Biochemist: The target is an enoyl-CoA hydratase/isomerase family protein from Bacillaceae: MSNVVLGEKQGDGSLLITINRPEKRNAINYEVMERLGDVLSDAESDETVKMLMLTGRVDAAFCSGGDLSEFHTLPTEKEAYKMLSKMGMVVNKLATFPKPTAAFLNGTAVGEGAEFAAACDYRIARENSRFGFIQGK

The starting minibinder is: ERKYKLILNGNFDASTEESRENALRFTRLFIRILEEEAEESDDEDDNAERQADIEALRALVARIEAADGTPVRVQPQ

Backbone model:
Amino acid sequence: MSNVVLGEKQGDGSLLITINRPEKRNAINYEVMERLGDVLSDAESDETVKMLMLTGRVDAAFCSGGDLSEFHTLPTEKEAYKMLSKMGMVVNKLATFPKPTAAFLNGTAVGEGAEFAAACDYRIARENSRFGFIQGK
Amino acid sequence: ERKYKLILNGNFDASTEESRENALRFTRLFIRILEEEAEESDDEDDNAERQADIEALRALVARIEAADGTPVRVQPQ
Repeated sequence: MSNVVLGEKQGDGSLLITINRPEKRNAINYEVMERLGDVLSDAESDETVKMLMLTGRVDAAFCSGGDLSEFHTLPTEKEAYKMLSKMGMVVNKLATFPKPTAAFLNGTAVGEGAEFAAACDYRIARENSRFGFIQGK
Repeated sequence: ERKYKLILNGNFDASTEESRENALRFTRLFIRILEEEAEESDDEDDNAERQADIEALRALVARIEAADGTPVRVQPQ
């Protein structure tokens, strides 16, 4: 089974985290949320990890947001809310991460993708890349 | 021609050494990753793209090292 989130230690104390669903424009499904949460938790407690860099996989968007097809399969409003709350908790964990974080914007970031990019301390982007943030309300 | 920009959260203070050092470390890290990918690939078109990115990122490093001469854009739109 392919890992939808890759975490690679770089040997200098940095951890490279890659969202790896290029055929889905790196959209966030439940598995991405779970894996990213696990990677962040492991990185927080790992003293050899000094900083994080988040990026998307080759040629695809950085992250195209939430994968709505999975949301429509949830049987109750309570389960849909729980899933959306999980997404928010993962974004918040990145935003409050106690080590330096950067997003490398290899492509488009919209919806939750823009929220992940905005959660990082630093963003490195090509001037022509599209980056949008959908504000609440 | 490709150009890269560094965008920090709104509390960025260009005079802080920690902020500048972190920006340099992140930018140099990505250059290293691209260089390693280019060494492992024999695809000439992909490697030309990687080299263009590397050159643009090296230009960003030079702007960051200049200390106060290169504005850093505020949050993306």

Structural biologist: All structures and binding effects here are computed predictions, not measurements.

Biochemist: What do the binder changes Y4E, F26Y and L29E do together?

Structural biologist: Strand residue Tyr4 rests on target Phe104, Ala125 and Arg126. In the first helix, Phe26 nestles among target Met51, Leu52, Met53, Pro100, Thr101, Ala102 and Tyr122, while Leu29 meets target Gln10 and Met53. The mutant is far inferior by the score, with no reliable pose. Charges on greasy surfaces may be costly, but no change is isolated.

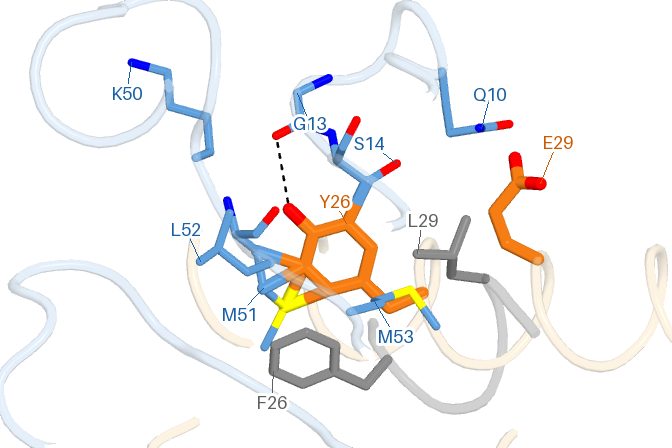
F26Y and L29E near target Gln10 and Met51 to Met53, with old side chains gray, new ones orange and target residues blue. In every panel, a dashed line is a polar contact in that particular model; the discussion ignores those that don't recur across predictions.

Biochemist: And F26Y alone?

Structural biologist: Changing just that pocket residue is expected to reduce affinity greatly. No dependable pose emerges, so this design may struggle to accommodate the added hydroxyl.

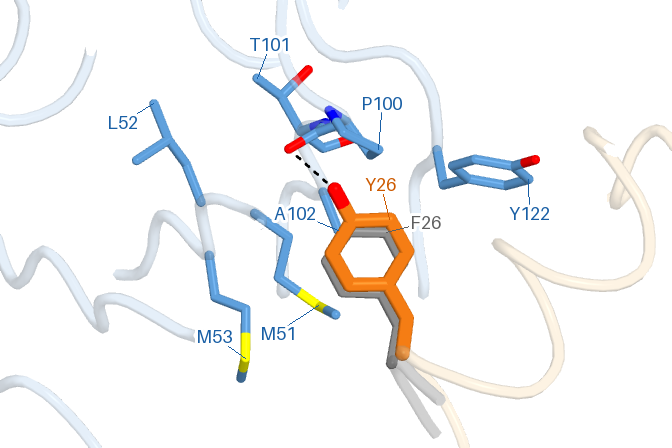
F26Y among target Met51, Met53, Pro100 and Tyr122.

Biochemist: What about F30Q?

Structural biologist: Helix residue Phe30 lies against target Met53 and Phe104. The mutant is superior by the score and becomes the incumbent. Glutamine touches the same pair, so the contacts leave the gain unexplained.

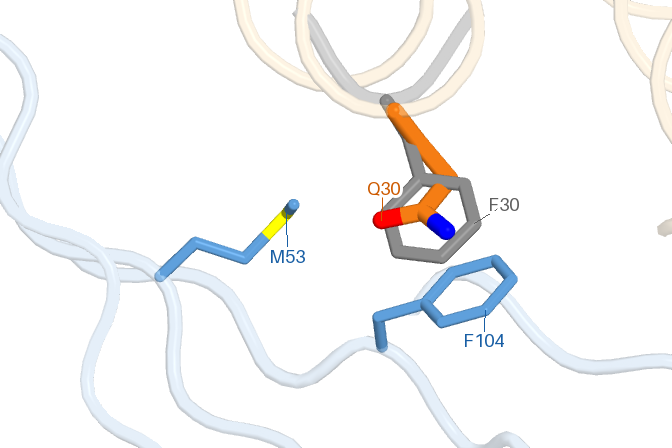
F30Q beside target Met53 and Phe104.

Biochemist: How does F26Y fare with Gln30 present?

Structural biologist: Phe26 starts in the same pocket, and a large reduction in affinity is again expected. The pose is uncertain; Gln30 apparently does not help tyrosine fit.

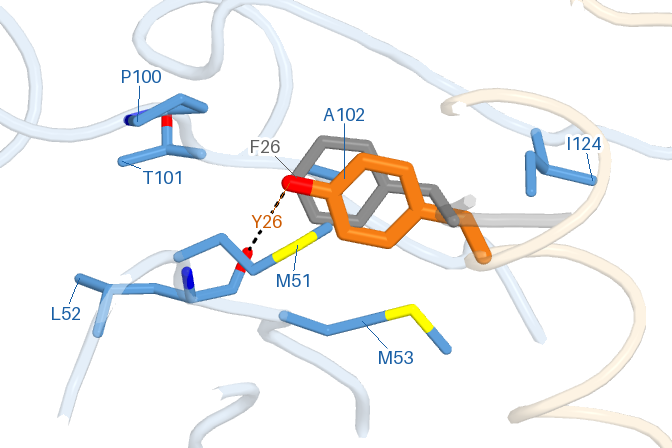
F26Y near target Met51, Met53, Ala102 and Ile124.

Biochemist: And T27V?

Structural biologist: Thr27, in the first helix, only grazes target Ile124. This change is expected to enhance affinity and joins the incumbent. Valine packs against Ile124, probably because a methyl suits that hydrocarbon better than a hydroxyl. Binder Ile7 and Ser19 also gain hydrogen bonds to target Arg123 and Tyr122, respectively.

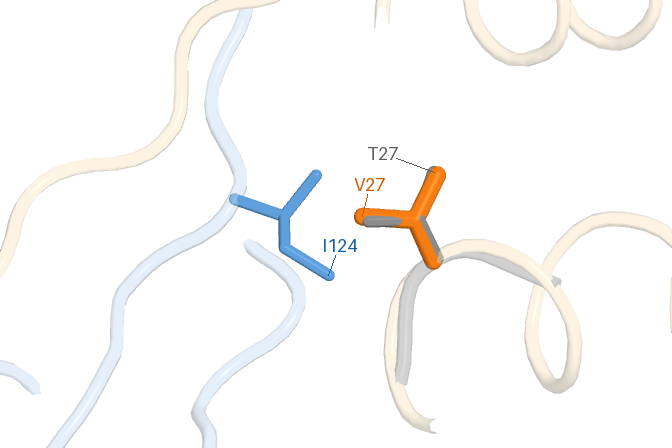
T27V beside target Ile124.

Biochemist: What happens with L8R and F26W?

Structural biologist: Strand residue Leu8 leans on target Tyr122, which also borders binder Phe26. By the score, the pair is far inferior, and it has no trustworthy pose. Arginine's charge or tryptophan's bulk could be responsible.

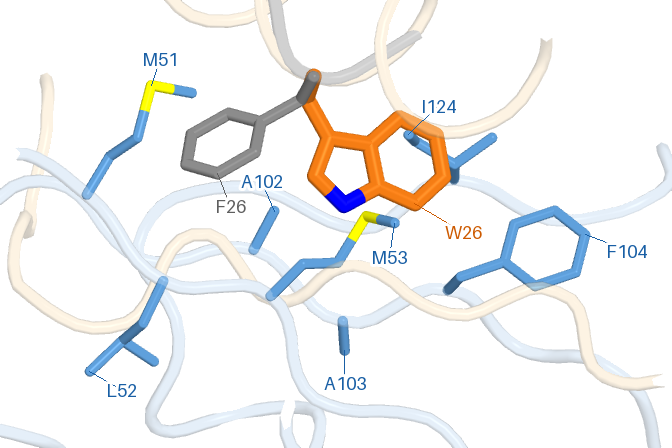
F26W, overlaid on the earlier design's pose, near target Met51, Met53 and Phe104.

Biochemist: How about K5V, A14P and F26L?

Structural biologist: Lys5 pairs its backbone with target Ala125 and touches Glu127, loop residue Ala14 has no steady contact, and Phe26 fills the pocket. The combination is expected to reduce affinity. Val5 preserves the strand contacts and Pro14 stays clear, but Leu26 loses target Leu52, Pro100 and Thr101. Underfilling is plausible, though the hydrogen bonds gained with Val27 also disappear.

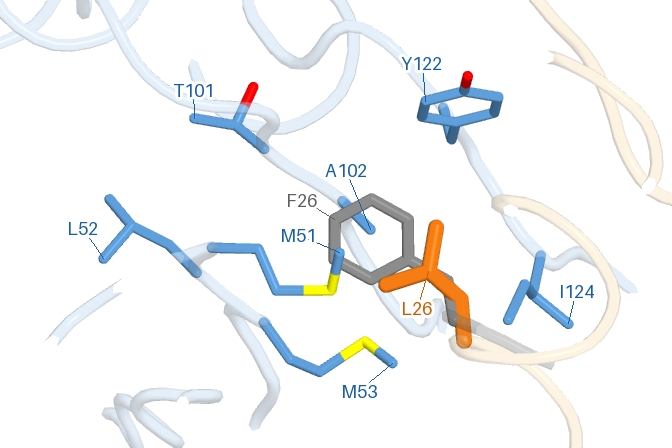
F26L among target Met51, Met53, Ala102 and Tyr122.

Biochemist: And K5Y with V27N?

Structural biologist: Lys5 runs along target Ala125 and Glu127, and Val27 covers target Ile124. This mutant scores as far inferior and cannot be placed reliably. Polar asparagine may suit Ile124 poorly, although Tyr5 could contribute.

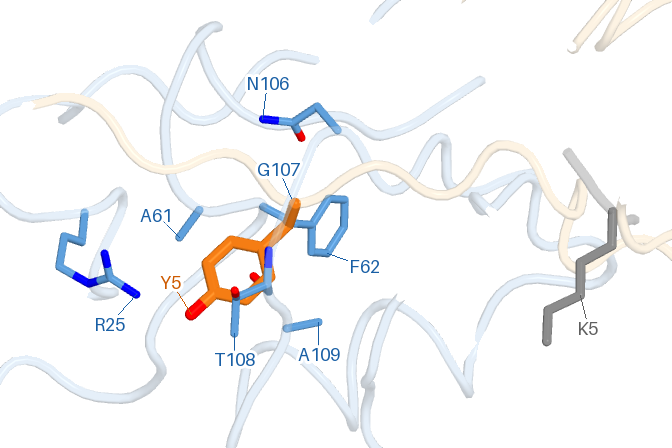
K5Y, overlaid on the earlier design's pose, with target Ala61, Phe62 and Asn106.

Biochemist: What comes of S19V, F26L and V27I?

Structural biologist: All sit in the first helix: Ser19 hydrogen-bonds to target Tyr122, Phe26 occupies the pocket, and Val27 meets target Ile124. The score rates the mutant inferior. Val19 merely brushes Tyr122, Ile27 retains Ile124, and Leu26 again reaches less of the pocket, a likely but unproven cause.

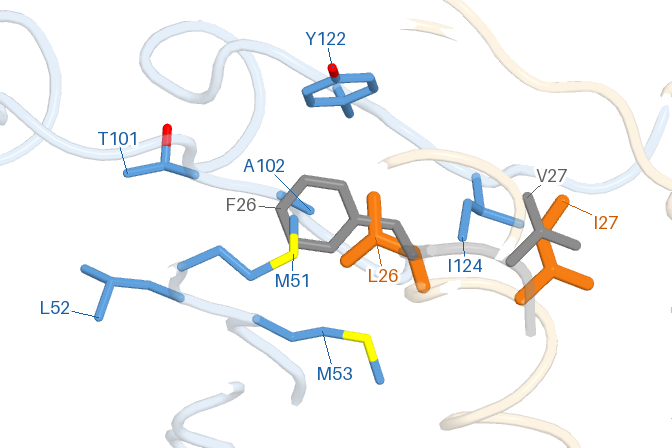
F26L and V27I near target Met53, Tyr122 and Ile124.

Biochemist: What about I7F, A23W and P76I?

Structural biologist: Strand residue Ile7 bonds to target Arg123 and touches Phe131. Helix residue Ala23 faces target Tyr122, and Pro76, near the binder's end, meets target Phe133. Affinity is expected to fall sharply, and no convincing pose remains. All three side chains grow, so crowding is possible.

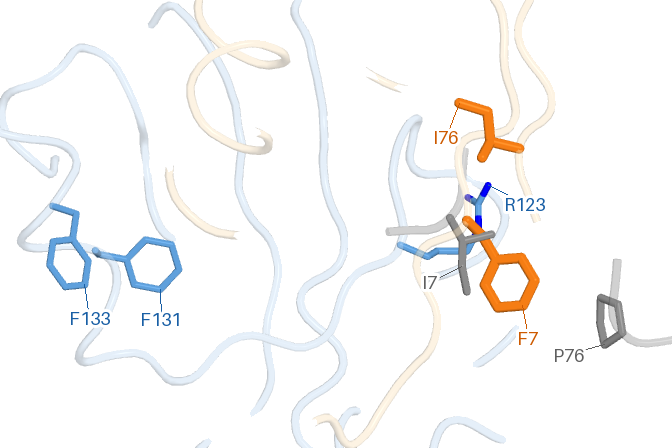
I7F and P76I near target Arg123, Phe131 and Phe133.

Biochemist: And L6K with L8M?

Structural biologist: Both strand leucines press on target Tyr122. The result is far inferior by the score, without a credible pose. I suspect lysine's charge more than the conservative methionine, but this pair cannot separate them.

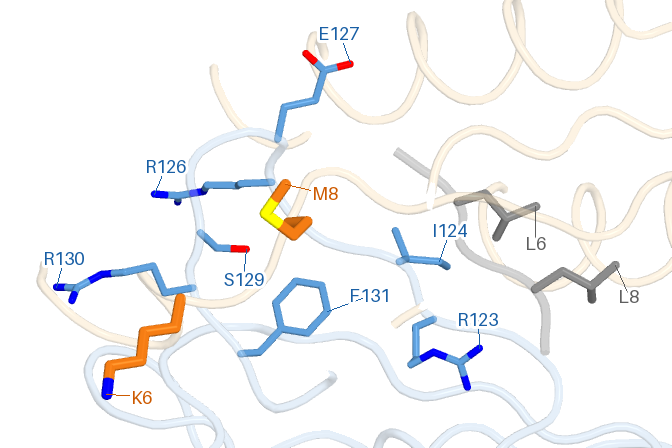
L6K and L8M, overlaid on the earlier design's pose, near target Arg123, Ile124 and Phe131.

Biochemist: How do F12L and P71A fare?

Structural biologist: Both are in loops, Phe12 touching target Asp121 and Pro71 making no lasting contact. They are expected to enhance affinity, so the incumbent takes both. Leu12 reaches target Tyr122 as well as Asp121, while Ala71 stays clear. Added packing may outweigh the hydrogen bonds that binder Ile7 and Ser19 lose, though neither change is isolated.

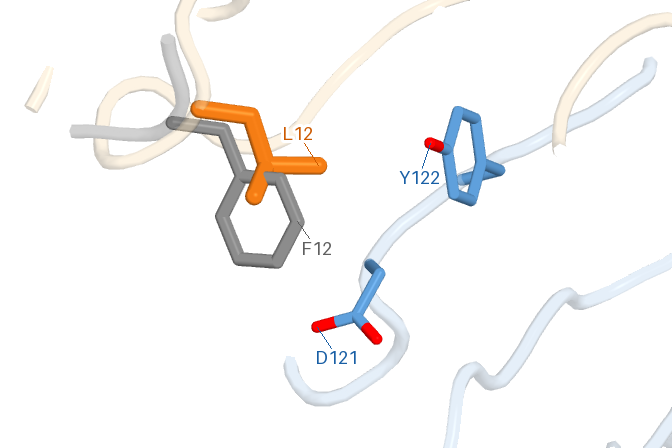
F12L beside target Asp121 and Tyr122.

Biochemist: What about F26L with Q30M?

Structural biologist: Phe26 holds the pocket, and Gln30, a turn along, touches target Met53 and Phe104. A large loss of affinity is expected. Leu26 again covers less, and Met30 trades target Phe104 for Ile124, so two neighboring patches may loosen together.

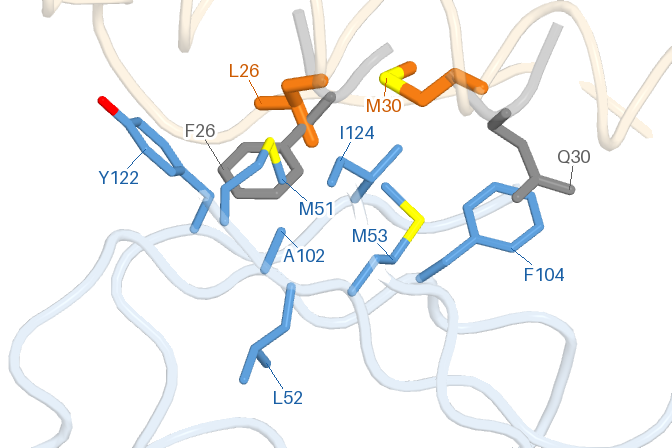
F26L and Q30M near target Met53, Phe104 and Ile124.

Biochemist: And E37R with D53N?

Structural biologist: Glu37, in the first helix, has no stable contact; Asp53, in the second, forms a salt bridge with target Arg126. The mutant is comparable by the score, and the incumbent stays. Arg37 skims target Leu16 and Val58, and Asn53 loses the bridge. That bridge may matter little, or binder Lys5's new contacts with target Arg126 and Glu127 may compensate.

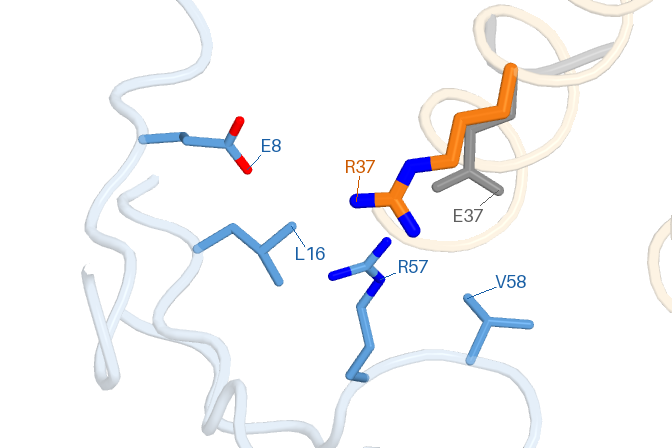
E37R near target Glu8, Leu16 and Val58.

Biochemist: What does L6K do by itself?

Structural biologist: Leu6 sits against target Tyr122, and replacing it is expected to reduce affinity drastically. With no secure pose, the cause is uncertain, but a charge probably disrupts hydrophobic packing there or within the binder. This change could account for the earlier pair's result.

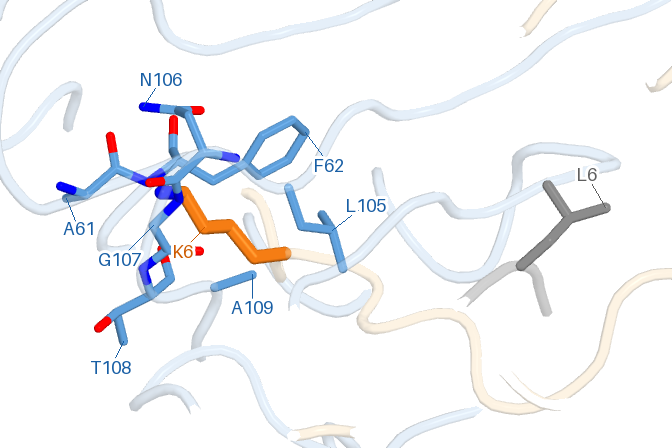
L6K, overlaid on the earlier design's pose, with target Phe62, Leu105 and Asn106.

Biochemist: How about L8P, L34F and E37Q?

Structural biologist: Leu8 touches target Tyr122, while helix residues Leu34 and Glu37 lack steady contacts. Superior by the score, this mutant becomes the incumbent. Pro8 retains Tyr122 and makes a backbone hydrogen bond to target Arg123, Phe34 reaches target Phe104, and Gln37 grazes target Val58. Binder Ile7 and Ser19 regain their hydrogen bonds. Aromatic packing and a stiffer strand end could both help, but credit cannot be divided.

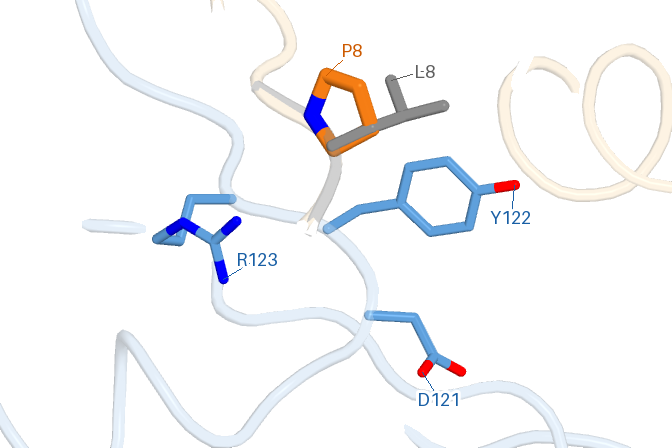
L8P beside target Asp121, Tyr122 and Arg123.

Biochemist: And S19V with F26Y?

Structural biologist: Ser19 hydrogen-bonds to target Tyr122, and Phe26 fills its pocket. Expected affinity is essentially unchanged, so the incumbent stands. Val19 packs on Tyr122, while Tyr26 keeps phenylalanine's contacts and hydrogen-bonds to the backbone of target Leu52, Pro100 and Thr101. Those bonds may repay the cost of burying the hydroxyl. Tolerance of tyrosine seems to depend on the surrounding sequence, though the contacts do not show which difference matters.

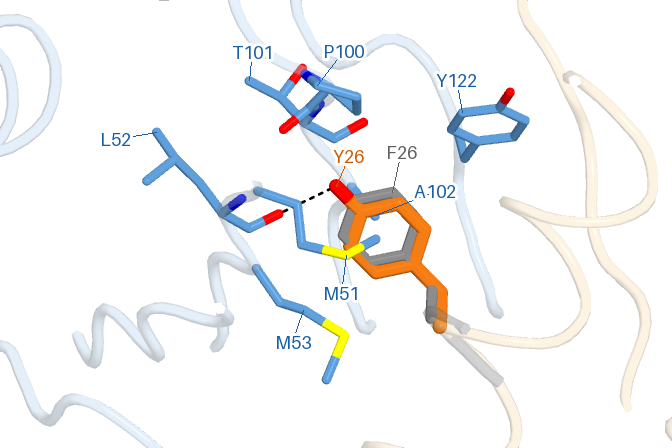
F26Y among target Leu52, Pro100, Thr101 and Tyr122.

Biochemist: Which design is best overall?

Structural biologist: The incumbent carrying L8P, F12L, T27V, F30Q, L34F, E37Q and P71A is far superior to the start by the score, with a confidently predicted interface. Its sequence is: ERKYKLIPNGNLDASTEESRENALRFVRLQIRIFEEQAEESDDEDDNAERQADIEALRALVARIEAADGTAVRVQPQ

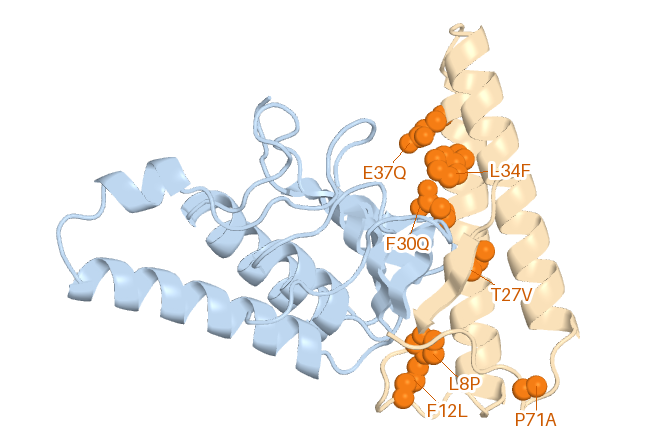
The final complex, with the target pale blue, the binder pale orange and side chains differing from the start as orange spheres.

Biochemist: What does this target want from a binder?

Structural biologist: The predictions favor a strand and a helix working together. Binder positions 3, 5, 7 and 9 pair their backbone with target Glu127, Ala125, Arg123 and Asp121. The helix sets Phe26 into the pocket between target Met51, Met53 and Tyr122. Around target Tyr122, the favored design has nonpolar Leu6, Pro8, Leu12 and Ala23, plus hydrogen-bonding Ser19. Target Ile124 is suited by a small hydrophobic residue like binder Val27, and target Phe104 by binder Gln30, with Tyr4 and Phe34 alongside.

The clearest thing to avoid is lysine at binder position 6. At 26, leucine and tryptophan appear only in inferior mutants, and tyrosine is tolerated in just one setting, without gain. Combinations that put charge at 4, 8 or 29, asparagine at 27, or bulk at 7 and 23 are also disfavored, although their individual effects remain unresolved.